The target is a DUF4252 domain-containing protein.

Target sequence: MKKLLLLLFLIPASLLASGKKTPPAAVSFHMEGSAAEAPKFARKVNTLAGERYFRKVPEISSKDIVAFSPFPASDDRTYGIVFKLNPQASRRLQAATTMNTDKLLLALVNGQALGVVRIDKPVTDGLLVIWSGVQLKEIKLYDQIAPRIGEDQKAWKKRLKEEKKKK

Starting minibinder: NKLLEADEVLFNLVKEKVKKDKLILSEQNKKSRKKIGKFVKKKAKKYNDKVYKLALKQFEFADKIYDNHSLKQDPDLIKIQ

Structure prediction before any mutation:
Amino acid sequence: MKKLLLLLFLIPASLLASGKKTPPAAVSFHMEGSAAEAPKFARKVNTLAGERYFRKVPEISSKDIVAFSPFPASDDRTYGIVFKLNPQASRRLQAATTMNTDKLLLALVNGQALGVVRIDKPVTDGLLVIWSGVQLKEIKLYDQIAPRIGEDQKAWKKRLKEEKKKK
Amino acid sequence: NKLLEADEVLFNLVKEKVKKDKLILSEQNKKSRKKIGKFVKKKAKKYNDKVYKLALKQFEFADKIYDNHSLKQDPDLIKIQ
């Protein structure tokens, strides 16, 4: 008993933190909720248009994303980004956007706000768009979670392999 | 990183055309988007490899997204803490 506890005590914490890779971006999309849902089910966010509340359980997350494409943003300084969803997630998004017309969707990357969009009409094409605020260096984080739209799966995996060899 | 370099080159071509012709890249300004697209496509022809073709396809796809997408940019909501 004492010797087993001493062995567990002697195991350095560095063995638990032995990750060798940069973790992929954790992307999530959160539907606007109400003040009545906070703080348990929604988070308060301050915006230029006042206080808004976003549901903590995301509508869409990284696992739902099958491809992405960066594009030049209108601010002439950053990128926008579009995410293509798998069929099941696309149907879920269409239902959610149908029921929540005029509501906001908040995009988070690794817990930080990436951007906000307003639902003008139901999303029927399985595409989620954030119009600006993506930096060039951040695009390589998204390359770790999905291929580019129109890129072959094998070509994407080959690119990731080649990037790992440089490190 | 070749694909990321291609993205940056195409982005800088957009920036160049916008500045040169004082254009507005926006959902509402389809004429400006077409001028930018023609310029970028013409300049990209000198890059004849798979990487640049993929990056150009990304740019051309973006023009479709700018055209009446279901999710709208809302300028009043840009700053989130």
């Amino acid at each position: 008993m004492k010797k087993l506890l001493l062995l567990l005590f002697l195991i350095p914490a560095s063995l638990l933190a032995s990750g060798k890779k940069t973790p992929p971006a954790a992307v999530s999309f959160h539907m606007e909720g109400s003040a009545a849902e906070a703080p348990k089910f929604a988070r308060k966010v301050n915006t230029l248009a006042g206080e808004r509340y976003f549901r903590k359980v995301p509508e869409i997350s990284s696992k739902d994303i099958v491809a992405f494409s960066p594009f030049p943003a209108s601010d002439d300084r950053t990128y926008g980004i579009v995410f293509k969803l798998n069929p099941q997630a696309s149907r879920r998004l269409q239902a959610a956007t149908t029921m929540n017309t005029d509501k906001l969707l908040l995009a988070l990357v690794n817990g930080q706000a990436l951007g906000v969009v307003r639902i003008d009409k139901p999303v029927t094409d399985g595409l989620l768009v954030i119009w600006s605020g993506v930096q060039l260096k951040e695009i390589k984080l998204y390359d770790q979670i999905a291929p580019r739209i129109g890129e072959d799966q094998k070509a994407w995996k080959k690119r990731l392999k080649e990037e790992k060899k440089k490190k | 990183n070749k694909l990321l370099e291609a993205d940056e080159v195409l982005f800088n071509l957009v920036k160049e055309k916008v500045k040169k012709d004082k254009l507005i890249l926006s959902e509402q300004n389809k004429k400006s988007r077409k001028k930018i697209g023609k310029f970028v496509k013409k300049k990209a022809k000198k890059y004849n490899d798979k990487v640049y073709k993929l990056a150009l396809k990304q740019f051309e796809f973006a023009d479709k997204i700018y055209d009446n997408h279901s999710l709208k940019q809302d300028p009043d909501l840009i700053k989130i803490q």

All structures here are computed, and every statement about binding comes from a prediction of the interface, not from a measurement.

## Position 27

What does E27->F do in a binder loop? The modelled interface improves. The glutamate has no steady partner, while the ring just grazes target S74. Farther off, binder N1 gains hydrogen bonds to target D143 and R159, so the benefit may be partly indirect. This design becomes the template, the best so far and the base for the next step.

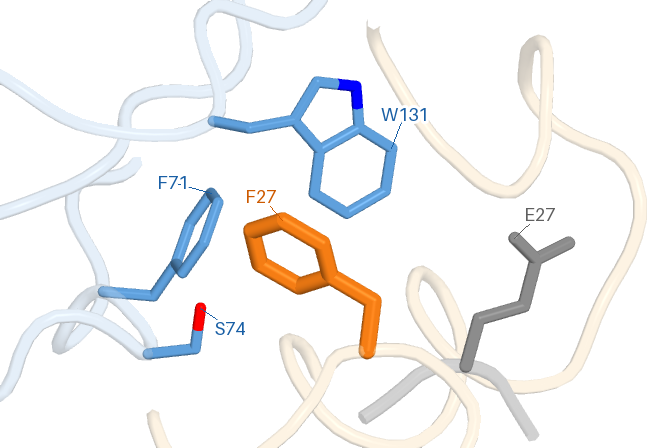
E27->F near target F71, S74 and W131, with the old side chain gray, the new one orange and target residues blue. Each close-up shows one of several predicted models, with close polar atoms joined by dashes; only those that persist from model to model count as bonds in the text.

## Positions 7 and 78

How does D7->P/I78->Q fare? Predicted binding is sharply reduced, and the template stays. In helix 1, proline still touches target P70 but loses the aspartate's salt bridge to target R148, and it may also distort the helix. Loop position 78 has no steady contact either way. Proline is the likelier cause, though the swaps are not separated.

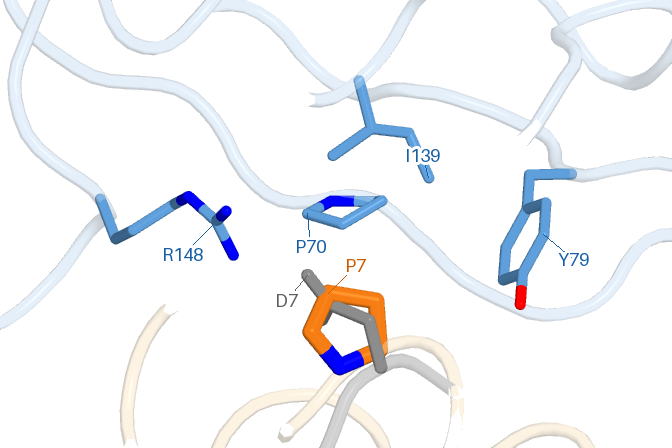
D7->P with target P70, Y79, I139 and R148.

## Positions 18 and 61

And V18->R/F61->L? The pair is predicted to boost binding, and both swaps enter the template. Valine in helix 1 makes no lasting contact, whereas the long, positive arginine forms a salt bridge with target D76. In helix 3, leucine keeps the phenylalanine's contact with target I149 but gives up S69 and V82. The salt bridge is a plausible source of the gain, but this step cannot divide the credit.

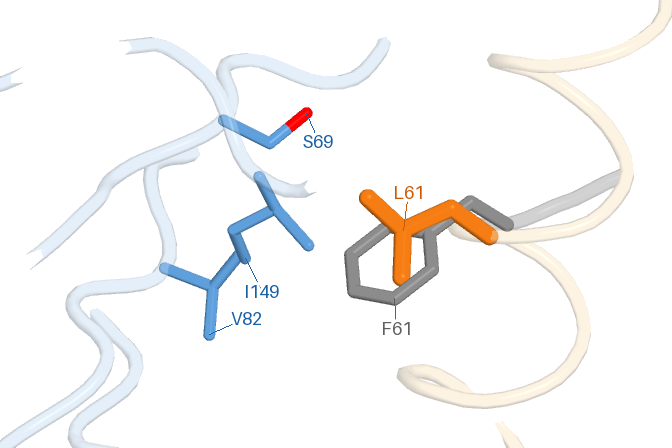
F61->L with target S69, V82 and I149.

## Position 73

What follows from Q73->N in the binder's tail? The modelled interface deteriorates, so glutamine stays. Both amides rest against target W131, but only glutamine hydrogen-bonds to target S132. Asparagine, one carbon shorter, probably cannot reach.

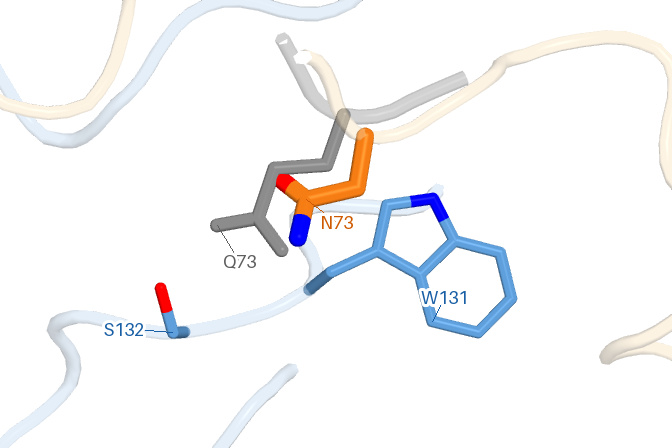
Q73->N with target W131 and S132.

## Positions 75 and 78

What about P75->I/I78->K, farther along the tail? It is predicted to be very harmful and is dropped. Proline only brushes target L48, and neither new residue finds a steady partner. These contacts hardly explain so large a loss, though proline's rigidity may help shape the tail.

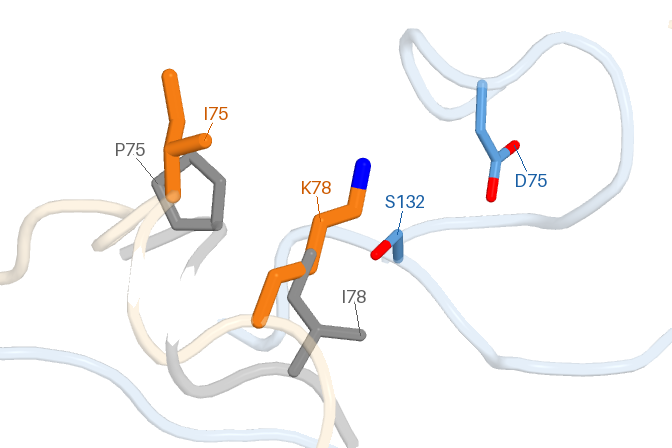
P75->I/I78->K with target D75 and S132.

## Positions 76 and 78

How does the binder take D76->E/I78->K? Predicted binding is reduced, and the template stands. The binder's aspartate skims target L48 and A49, the glutamate skims only A49, and lysine again has no steady partner. Binder Y66 loses a hydrogen bond to the backbone of target P72, but neither swap is clearly responsible.

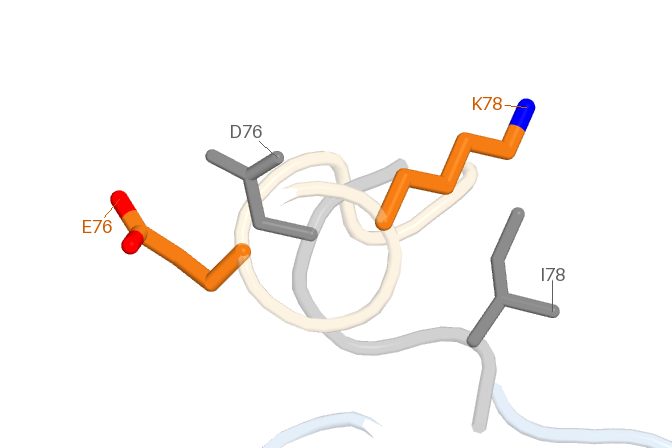
D76->E/I78->K, with the old binder laid onto the new pose and no target residue near enough to draw.

## Position 27 again

What happens with F27->Q? The swap is predicted to diminish binding and is not kept. In this template the ring lies against target P72 and S74, and glutamine holds neither. Losing that packing probably accounts for some of the decline.

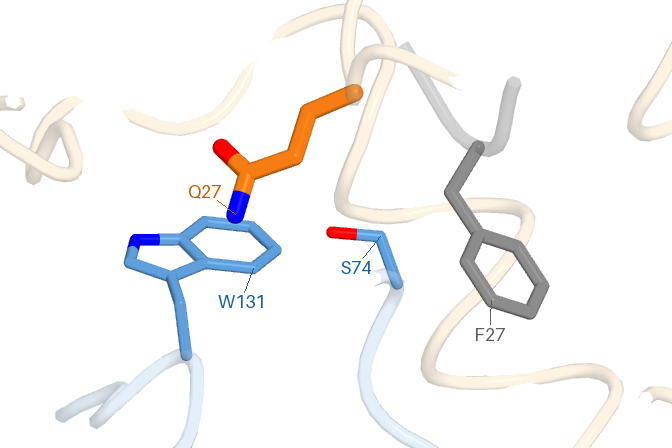
F27->Q with target S74 and W131, the old binder laid onto the new pose.

## Positions 73 and 76

Where does Q73->D/D76->R lead? The modelled interface deteriorates, leaving the template as it is. Aspartate, like asparagine earlier, keeps target W131 but misses the hydrogen bond to S132. The new arginine also sits close to target R118, where like charges may repel. Either swap could contribute.

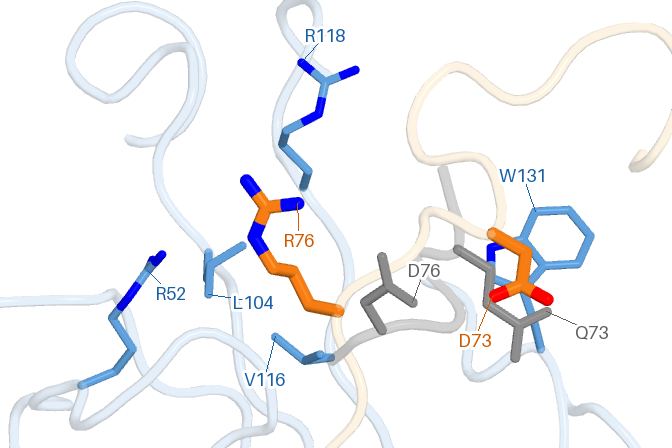
Q73->D/D76->R with target R52, L104, V116, R118 and W131, the old binder laid onto the new pose.

## Position 18

What is the effect of R18->N? It is predicted to be harmful, so arginine remains. Asparagine touches target D76 and hydrogen-bonds to it, but is neutral and cannot form a salt bridge. This acidic loop appears to favor a positive partner.

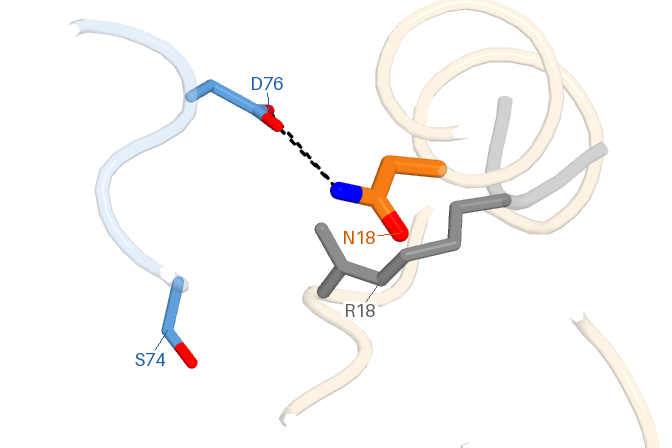
R18->N with target S74 and D76.

## Positions 27 and 58

What comes of F27->E/Q58->M? Predicted binding improves, and this becomes the template. Restoring the original glutamate gives up the packing on target P72 and S74. In helix 3, methionine only grazes target R148, as glutamine did. The contacts do not explain the gain. Earlier steps favor phenylalanine at 27, which hints that methionine is the useful swap, but it is never tried alone.

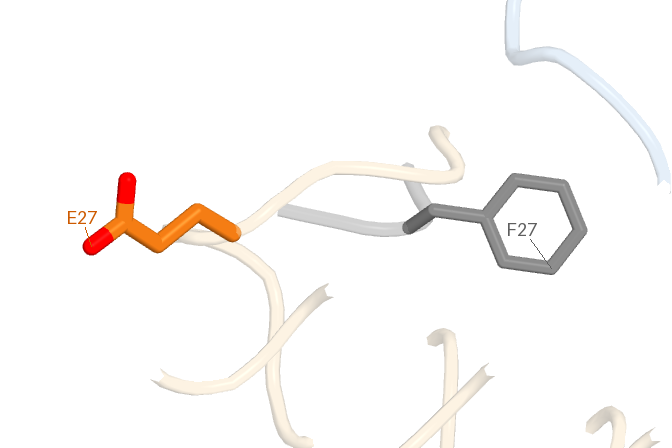
F27->E, with the old binder laid onto the new pose and no target residue near enough to draw.

## Position 12

How does N12->E play out in helix 1? The modelled interface deteriorates badly, and asparagine stays. Neither residue steadily touches the target, yet nearby binder D7 loses target P70 and I139, and binder L10 loses P72. The added charge may shift how the helix sits, though the cause is unclear.

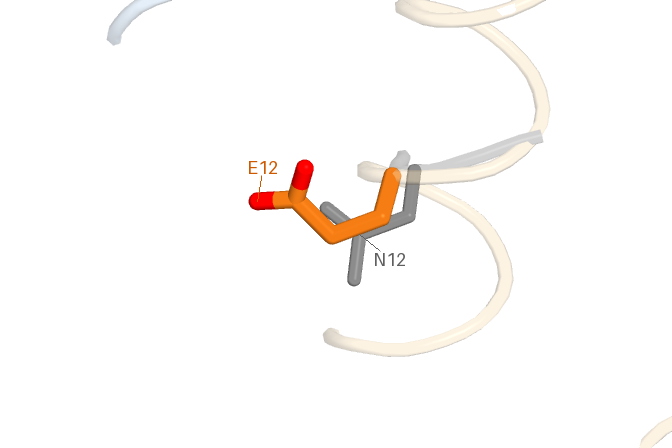
N12->E, with no target residue near enough to draw.

## Positions 11 and 77

And F11->Y/L77->A? The pair is predicted to diminish binding greatly and is set aside. Tyrosine keeps the ring's packing in helix 1 and adds hydrogen bonds to the backbone of target D76, R77 and T78. In the tail, alanine retains target V116 but loses T47, A49 and L104. The lost hydrophobic packing may outweigh the new bonds, although tyrosine could carry its own cost.

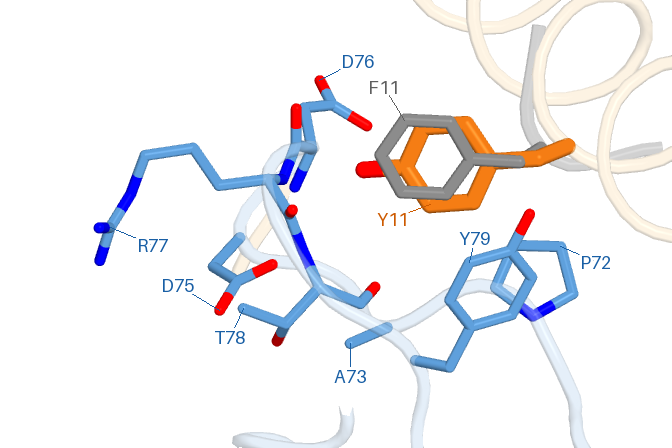
F11->Y with target P72, A73, D75, D76, R77, T78 and Y79.

## Position 68

What does N68->S change, just past helix 3? It is predicted to be harmless, with no clear gain, so the template keeps asparagine. Serine trades the hydrogen bond to target K121 for a faint touch, while binder H69 gains one to the backbone of target L127. The bond to K121 seems dispensable, or is compensated.

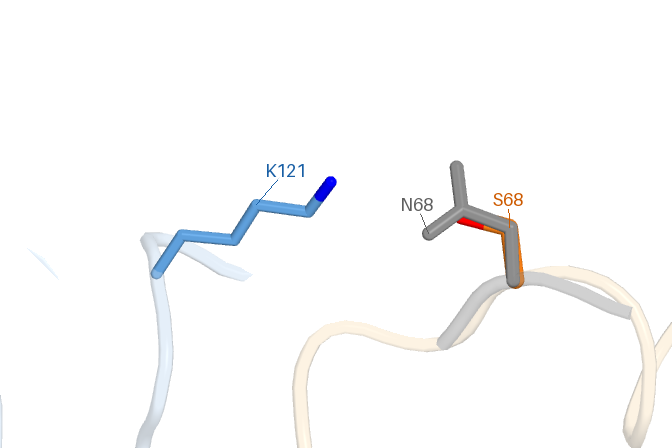
N68->S with target K121.

## Position 66

What about Y66->F in helix 3? Predicted binding is reduced, and tyrosine is retained. Phenylalanine still packs against target F71 and W131, but the hydrogen bonds to the backbone of target P72 and S74 disappear. The side chains differ only by a hydroxyl, which suggests those bonds matter.

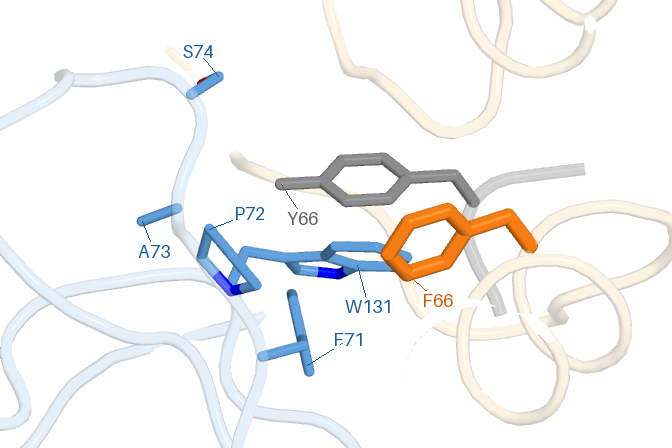
Y66->F with target F71, P72, A73, S74 and W131.

## Position 18 again

How does R18->I turn out? It is predicted to be very harmful and is discarded. Arginine here forms a salt bridge with target D76 and a hydrogen bond to the backbone of target S74. Isoleucine can make neither and scarcely reaches D76. Together with the asparagine result, this suggests that both polarity and positive charge count.

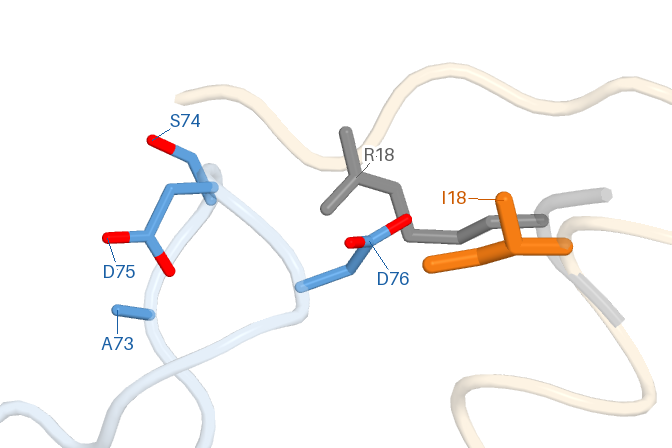
R18->I with target A73, S74, D75 and D76.

## Positions 3 and 27

What results from L3->N/E27->P? The modelled interface deteriorates, and the template holds. Leucine, early in helix 1, lies against target R148 and R159, while asparagine keeps only R148. Position 27 has no steady contact before or after. Lost packing or a stiffer loop could be responsible.

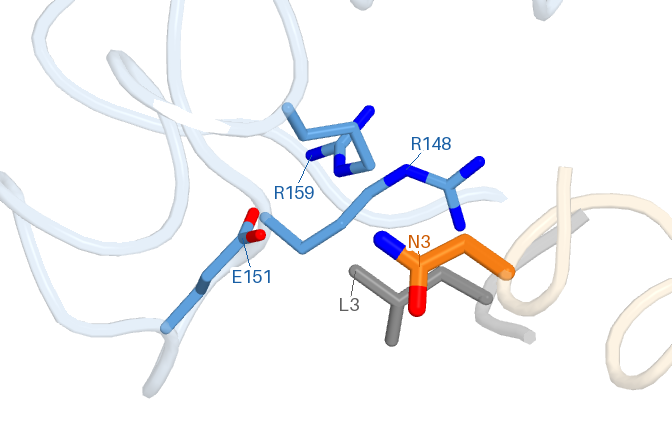
L3->N with target R148, E151 and R159.

## What the target favors

The best design overall carries V18->R/Q58->M/F61->L, with position 27 back at glutamate. It is predicted to bind far better than the start, and its modelled interface is confident.

Final minibinder: NKLLEADEVLFNLVKEKRKKDKLILSEQNKKSRKKIGKFVKKKAKKYNDKVYKLALKMFELADKIYDNHSLKQDPDLIKIQ

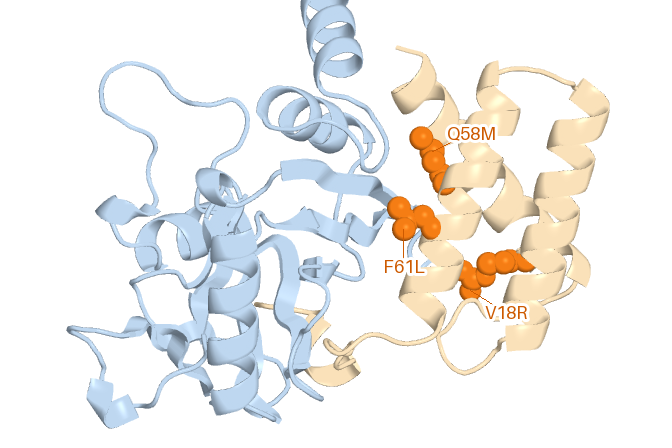
The final complex, with the target pale blue, the binder pale orange and side chains that differ from the start as orange spheres.

The predictions most clearly favor a long, positive side chain at binder position 18 for target D76, tyrosine at 66 for both aromatic packing and backbone hydrogen bonds, and glutamine over shorter residues at 73, beside target W131. Paired swaps give weaker support to aspartate at 7 for target R148, leucines at 3 and 77, and the combination of L61 with M58.

The modelled interface also rests on an aromatic ring at binder position 11, against target P72 and Y79, and on hydrophobic binder L4, I65 and L71, which are never varied. Binder S70 and K72 pair their backbones with target D120 and R118. Position 68 tolerates serine.

The predictions argue against neutral replacements for binder R18 and glutamate at 12. Less certainly, they disfavor proline at 7, a positive charge near target R118, and replacing binder P75 or I78, even though those residues have little contact with the target.